# Fitting a minibinder to thiamine-phosphate synthase

This site on thiamine-phosphate synthase from Methanosarcina mazei mixes exposed hydrophobic side chains with charged groups and loop backbone. A binder must cover the greasy surface without leaving polar groups stripped of water and short of partners.

Target: MEKKNCNPKETSSQKASDKNHLTLKNSLLKDIDFYLVTDSGLSKKGTLSDVKESVEAGCKIVQYREKCKSTGEMIDEAAEIKKICSGRAIFLINDRIDVALVVDADGVHIGQDDMPIETARKILGANKIIGLTVHNADEAIEAEKSGADYVGLGSIFDTFTKKDAGKGIGPASIREVRNAIKISVVAIGGINKENCRSVIENGADSLVAISAVVCSDDVKKETREFIDIIREIKGTGSSK

Starting binder, 63 residues: DRRDRRDRRDRRDRRRRFDLYMRKIRRGYRGMDRRHKERFIEVVRERAEELDDETREFLRRLL

The predicted pose of the binder on its target:
């Protein structure tokens, strides 16, 4: 049995505070339906427009993911996105913990090859959200044990290349992960309106559909439609 | 003791990866303008009570 990473110098008051943070974060992550991840290369109207329209449509979580801008440009854009999200949506930064600190984002999403989650937790503290990319149930179990607040499971469906690494793990993998952990499961990779029902039916708490939304002329409408589909499946009392 | 050797190797590996990512963060910090650097320091100070001593020391070394 693995316990939470406890610093020997922690007091009982600090341990009680850590439990409160976990409960609050679990509550916040319990009811996120559609999860927006920005992509400036795919965006038709621009990243800020995509975020604004998605949040107006009811999106409750936004990850800023930017690979081509300077650090200063990223900070300025992230600060604007934080304003849009404030009071309405969880705001996370992909990878760049330094940007997340400067803008005081709600947390980060990191991959297996990014900063180790234990290190990210030390830097960000108990209050911030840390999501971790995983590819199977074993990785999800380890992520939960290491203190992740949610996992991003993918790719669920195939990418453009069907050889090896691009092959989707299938929506049944979501059920396996759902059964293995208690923290939130976010499904990602190849998701669109034609296949998203199976994602939620297999137990994902939320899903990411990047190009299906940010490539659109009407990001607000596309976001609303994903949210409606997800809520229909969750809200009908279906026992999946 | 095999467990002790594995634990020491694991700690060294995590320290190496931490140092690698801290260089990335330092590079980003050095590229910030003065206003953003000041905000970074302010956030670290505001959150000091939430951070352990080791983490505060590491963040200060970035500066």
């Amino acid at each position: 049995m693995e316990k939470k990473n406890c610093n020997p110098k922690e007091t009982s008051s600090q341990k009680a505070s850590d439990k409160n943070h976990l409960t609050l974060k679990n509550s916040l992550l319990k009811d996120i339906d559609f999860y927006l991840v920005t992509d400036s290369g795919l965006s038709k109207k621009g990243t800020l427009s995509d975020v604004k329209e998605s949040v107006e449509a009811g999106c409750k979580i936004v990850q800023y993911r930017e690979k081509c801008k300077s650090t200063g440009e990223m900070i300025d854009e992230a600060a604007e996105i934080k304003k849009i999200c404030s009071g309405r949506a969880i705001f996370l930064i992909n990878d760049r913990i330094d940007v997340a600190l400067v803008v005081d984002a709600d947390g980060v999403h990191i991959g297996q090859d990014d900063m180790p989650i234990e290190t990210a937790r030390k830097i960000l503290g108990a209050n911030k959200i840390i999501g971790l990319t995983v590819h199977n149930a074993d990785e999800a179990i380890e992520a939960e044990k290491s203190g992740a607040d949610y996992v991003g499971l993918g790719s669920i469906f195939d990418t453009f290349t069907k050889k090896d690494a691009g092959k989707g793990i299938g929506p049944a993998s979501i059920r396996e992960v759902r059964n293995a952990i208690k923290i939130s499961v976010v499904a990602i990779g190849g998701i669109n309106k034609e296949n998203c029902r199976s994602v939620i039916e297999n137990g994902a708490d939320s899903l990411v559909a990047i190009s299906a939304v940010v490539c659109s002329d009407d990001v607000k409408k596309e976001t609303r439609e994903f949210i409606d589909i997800i809520r229909e499946i969750k809200g009908t009392g279906s026992s999946k | 003791d095999r467990r002790d050797r594995r634990d020491r190797r694991d700690r060294r590996d995590r320290r190496r990866r931490f140092d690698l990512y801290m260089r990335k963060i330092r590079r980003g910090y050095r590229g910030m303008d003065r206003r953003h650097k000041e905000r970074f320091i302010e956030v670290v100070r505001e959150r000091a009570e939430e951070l352990d001593d080791e983490t505060r020391e590491f963040l200060r070394r970035l500066l």

All structures and outcomes here are computed predictions, plausible but untested by experiment. Each design adds substitutions to the parent, the best binder so far.

## Helices 1 and 2 against the hydrophobic surface

Is R9A/F18Y/L20K bad news for predicted binding?

Result: No, it's neutral news, and the parent stays. Binder Tyr18 keeps phenylalanine's contact with target Thr119 and adds Lys122. Binder positions 9 and 20 make no lasting contact before or after.

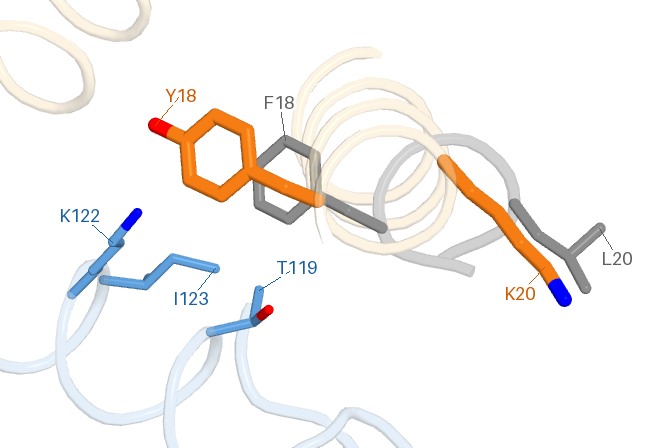
F18Y/L20K near target Thr119, Lys122 and Ile123, with old side chains gray, new ones orange and target residues blue. Each close-up shows one of several predicted models, with close polar atoms joined by dashes; the text counts only contacts that most of the models share.

Does R39W/L59F improve modelled binding to the target?

Result: Yes, and this becomes the parent. Binder Trp39 gives up arginine's hydrogen bond to the target's Val102 backbone but covers Ile75 as well as Val102. Binder Phe59 reaches target Leu101, where leucine had no partner. Extra hydrophobic burial from either ring could explain the gain.

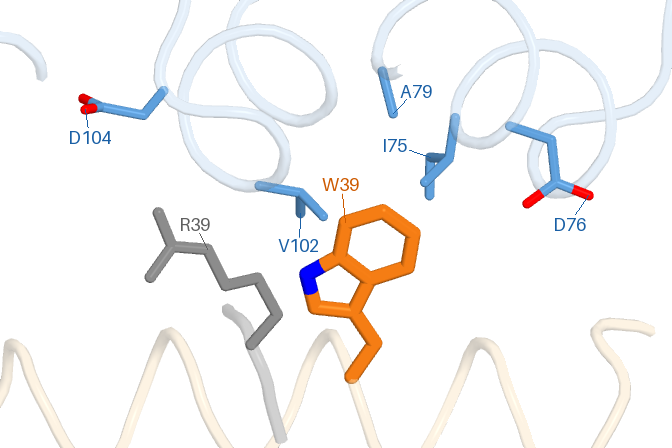
R39W beside target Ile75, Ala79 and Val102.

Is Y21S/V43A expected to increase affinity for the target?

Result: No; little change is expected, so neither is kept. Binder Ser21 loses tyrosine's hydrogen bond to the target's Ile97 backbone but still touches Met115. Binder Ala43 trades packing against target Val102 for a glancing contact with Leu101.

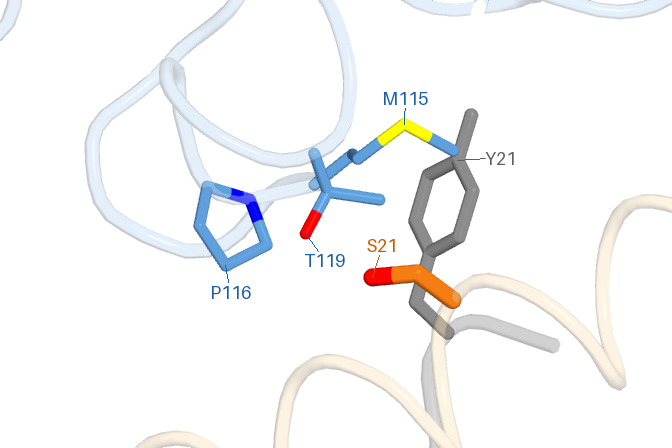
Y21S near target Met115, Pro116 and Thr119, with the parent overlaid on the new pose.

Is Y21S/G31Q/F40L bad news for binding in the model?

Result: No, good news: predicted binding rises, and all three carry forward. Binder Gln31 hydrogen-bonds to target Thr71, where glycine offered nothing. Binder Leu40 touches target Leu101 in addition to Val102, while the serine again keeps only Met115. The added contacts may help, but the binder also repositions, and no substitution can be credited alone.

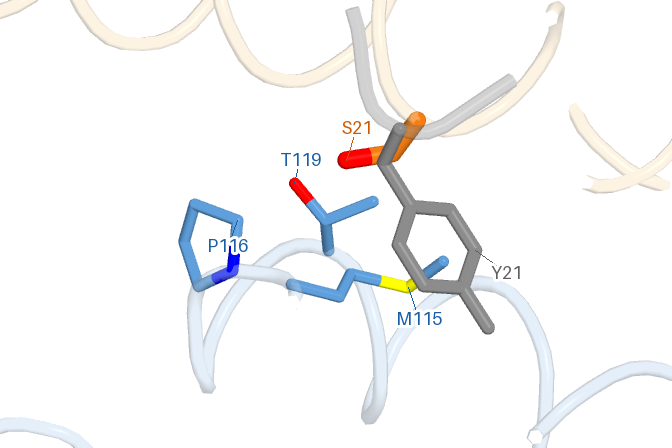
Y21S by target Met115 and Pro116, with the parent superimposed on the new pose.

## Helix 2 and its neighbors

Does R26E/W39K improve predicted binding?

Result: No, it's roughly neutral, and the parent stands. Binder Lys39 retains target Val102 but loses tryptophan's contacts with Ile75 and Ala79, suggesting that the large ring is dispensable. Binder position 26 remains uninvolved.

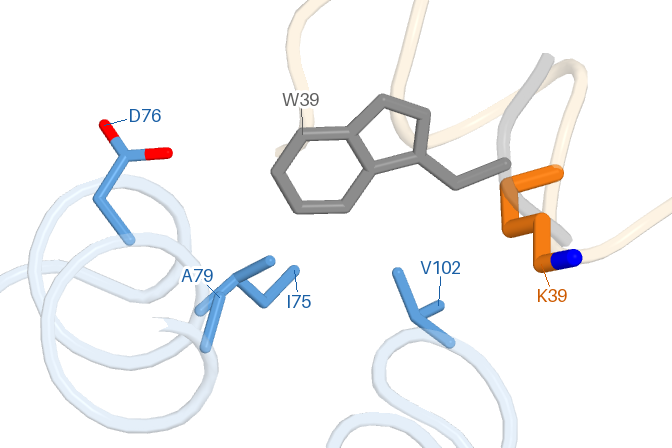
W39K facing target Ile75, Ala79 and Val102.

Is F18Y/L20K/R47Q expected to increase affinity?

Result: No; a decrease is expected, and the design is dropped. Binder Gln47 loses arginine's hydrogen bond to the target's Leu124 backbone and bonds to Asp104 instead. Binder Tyr18 loses target Thr119, and the new lysine finds no partner. Since F18Y/L20K appears in an earlier neutral design, suspicion falls on R47Q, although the parents differ.

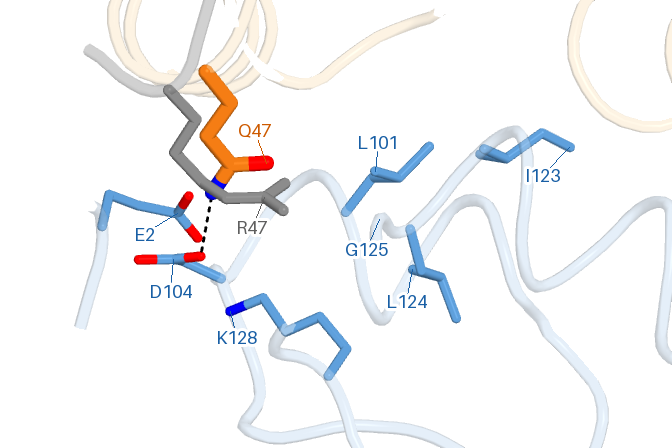
R47Q among target Asp104, Leu124 and Lys128.

Is Y29F/H36M/R47Q bad news for modelled binding?

Result: Yes, predicted binding suffers greatly, and the parent stays. The binder cannot be placed reliably, leaving only the old contacts as clues. In the parent, His36 hydrogen-bonds to target Asp76, Arg47 bonds to the target's Leu124 backbone, and Tyr29 has no stable partner. Disrupting both bonds is a plausible cause.

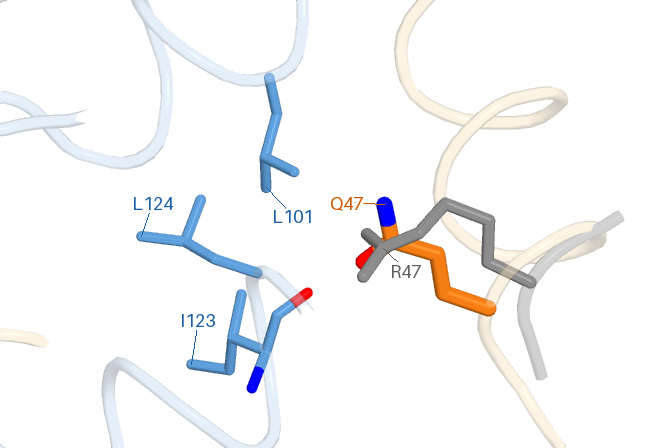
R47Q near target Leu101, Ile123 and Leu124, with the parent overlaid on the new pose.

Does I25N/V43Y/F59V improve computed binding?

Result: No, it makes predicted binding far worse and is discarded. No trustworthy arrangement emerges. The parent's Ile25 rests against target Ile97, Asp98 and Met115, its Val43 against Asp104, and its Phe59 against Leu101. A polar asparagine, a bulky tyrosine or a shortened valine could each spoil that packing.

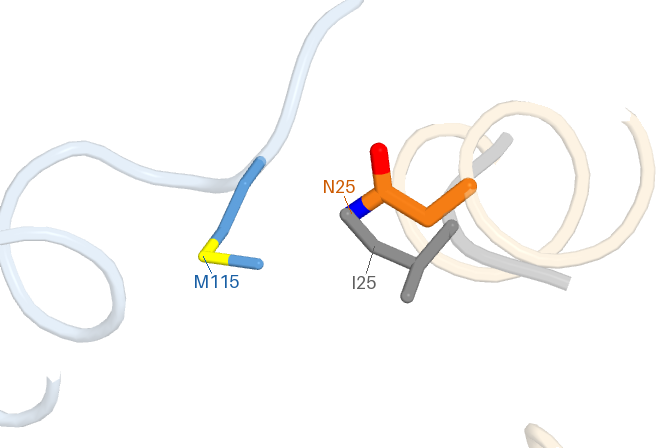
I25N near target Met115, with the parent superimposed on the new pose.

## The target's loops and adjoining helices

Is S21F/W39I/E50Y expected to raise affinity?

Result: No; a large decrease is expected, so the parent remains. Binder Phe21 adds target Ile97 and Ile123 to serine's Met115 contact, but the binder shifts and its Ile25 and Met22 lose those same added partners. Binder Ile39 keeps only target Val102, and binder Tyr50 swaps a hydrogen bond to target Asn127 for a brush with Lys122. One residue's new contacts may come at its neighbors' expense.

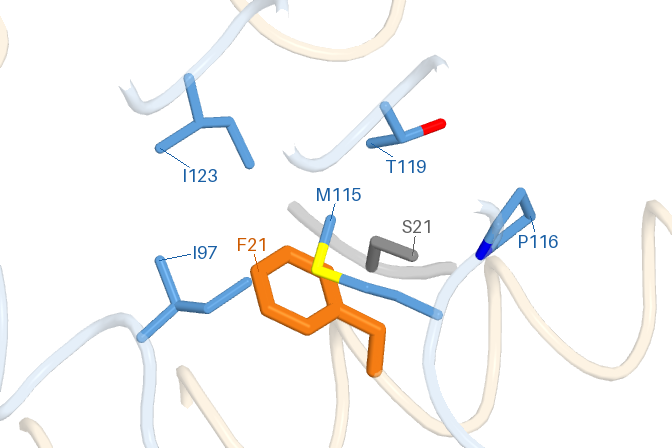
S21F among target Ile97, Met115 and Ile123.

Is R17E/W39F/E50L bad news for predicted binding?

Result: Yes, modelled binding suffers badly, and nothing is kept. The binder's placement becomes uncertain. The parent's Arg17 touches target Pro116, near Asp113 and Asp114, which might repel a glutamate. Altering the parent's Trp39 packing or losing its Glu50 bond to target Asn127 could also contribute.

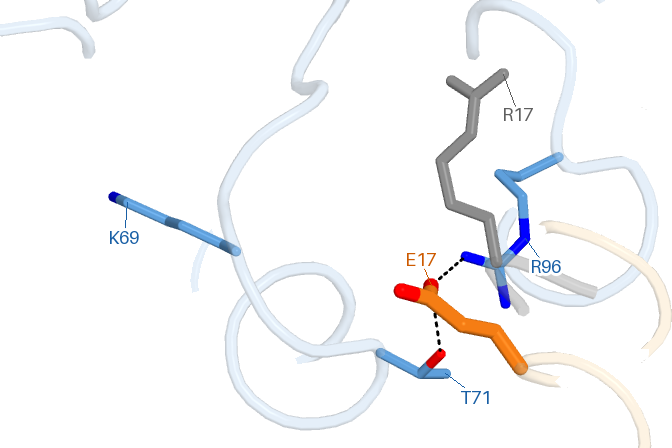
R17E with target Lys69, Thr71 and Arg96, the parent overlaid on the new pose.

Does R14H/G28H improve binding in the model?

Result: No, it's roughly neutral, and the parent holds. Binder His28 turns glycine's faint contacts into hydrogen bonds with target Arg96 and Asp98, while binder His14 only grazes target Glu118 and Lys122. Packing lost by the binder's Phe18 and Ile25 may offset the new bonds.

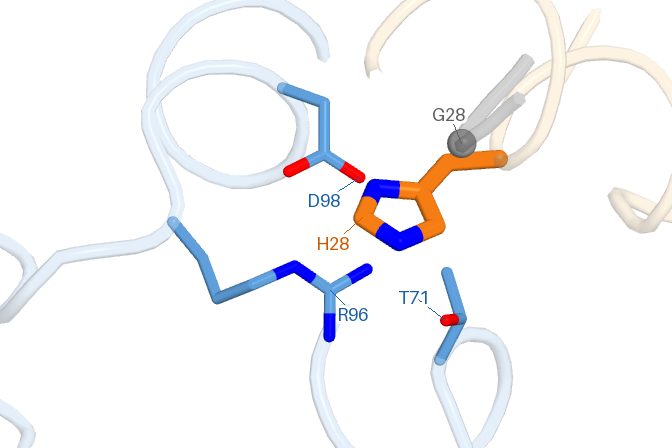
G28H beside target Thr71, Arg96 and Asp98.

Is R17A/W39Y/L51N expected to increase affinity?

Result: No; a steep decrease is expected, and the design is set aside. Binder Ala17 still touches target Pro116 and adds Asp113, but binder Tyr39 retains only target Val102. Binder Asn51 loses leucine's light contacts along target Lys122 to Gly125. These modest changes do not readily explain so large a drop.

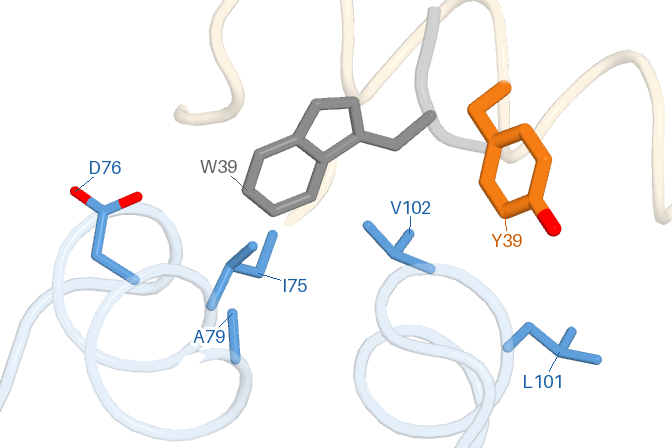
W39Y opposite target Ile75, Ala79 and Val102.

## Around target Val102 and Pro116

Is F18Y/W39L/V43A bad news for computed binding?

Result: No, very good news: predicted binding rises sharply, giving a new parent. Binder Leu39 keeps only target Val102, binder position 43 moves from target Asp104 to Leu101, and binder Tyr18 exchanges target Lys122 for Pro116 while keeping Thr119. The binder's Arg17 regains hydrogen bonds to the target backbone at Gln112 and Asp114. Smaller side chains may let the helices settle differently. F18Y and V43A each appear in earlier neutral designs, so the combination probably matters.

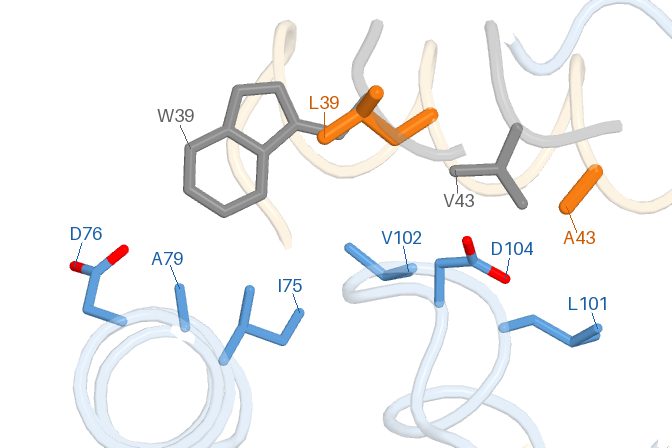
W39L/V43A near target Ile75, Leu101, Val102 and Asp104.

Does L39R/E46A improve predicted binding?

Result: No, it's about neutral, leaving the parent unchanged. Binder Arg39 touches target Val102, as leucine does, and adds a bond to its backbone, while binder Arg35 loses its salt bridge to target Asp76. These effects may cancel. Binder position 46 has no steady partner either way.

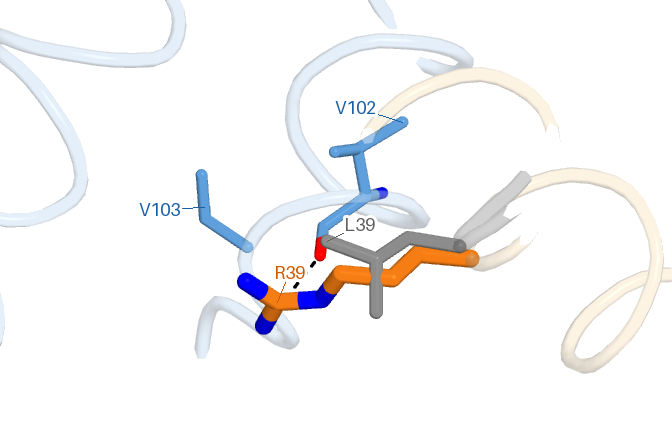
L39R beside target Val102 and Val103.

Is R17F/K24V/Q31H expected to increase affinity?

Result: No; a large decrease is expected, and the parent is retained. Binder Phe17 lies against target Met115 and Pro116 but cannot make arginine's bonds to the loop backbone. Binder Val24 loses the salt bridge to target Asp95, and binder His31 loses the bonds to target Thr71. Hydrophobic contact apparently cannot replace this set of polar links.

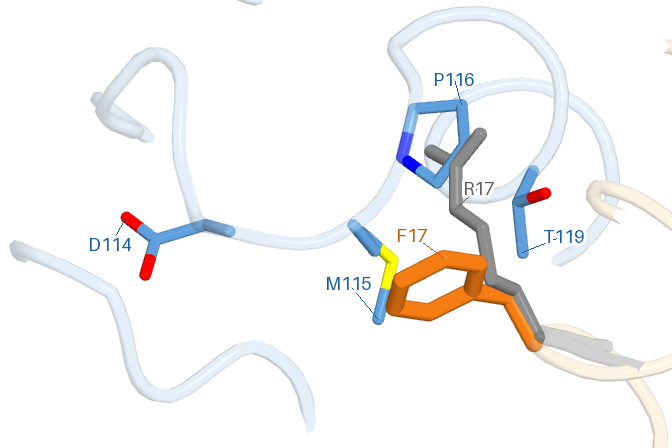
R17F near target Asp114, Met115 and Pro116, with the parent overlaid on the new pose.

## The whole interface

The best design carries F18Y/Y21S/G31Q/R39L/F40L/V43A/L59F. It is predicted to bind far better than the start, with a confidently modelled interface.

Final binder: DRRDRRDRRDRRDRRRRYDLSMRKIRRGYRQMDRRHKELLIEAVRERAEELDDETREFFRRLL

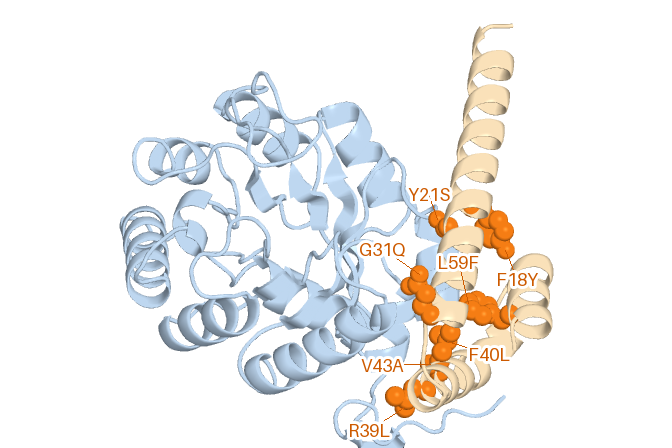
The final complex, with the target pale blue, the binder pale orange and side chains that differ from the start as orange spheres.

The predictions favor a hydrophobic center. Binder Met32, Leu40 and a small Ala43 cover the target's Ile75, Leu101 and Val102, with binder Ile25 against target Asp98 and binder Leu51 and Phe59 on target Ile123. Binder Tyr18 and a compact Ser21 fit around target Met115, Pro116 and Thr119. Binder position 39 accepts leucine or arginine against target Val102.

They also favor polar partners around that center: binder Arg17 and Arg47 for the target backbone, Lys24 for target Asp95, Gln31 for target Thr71, and His36 for target Asp76. They disfavor removing several of these links together, and combinations that put a polar group at binder position 25 or 51 or add a ring at 21 or 43. Because substitutions come in groups, each single-position preference remains an inference.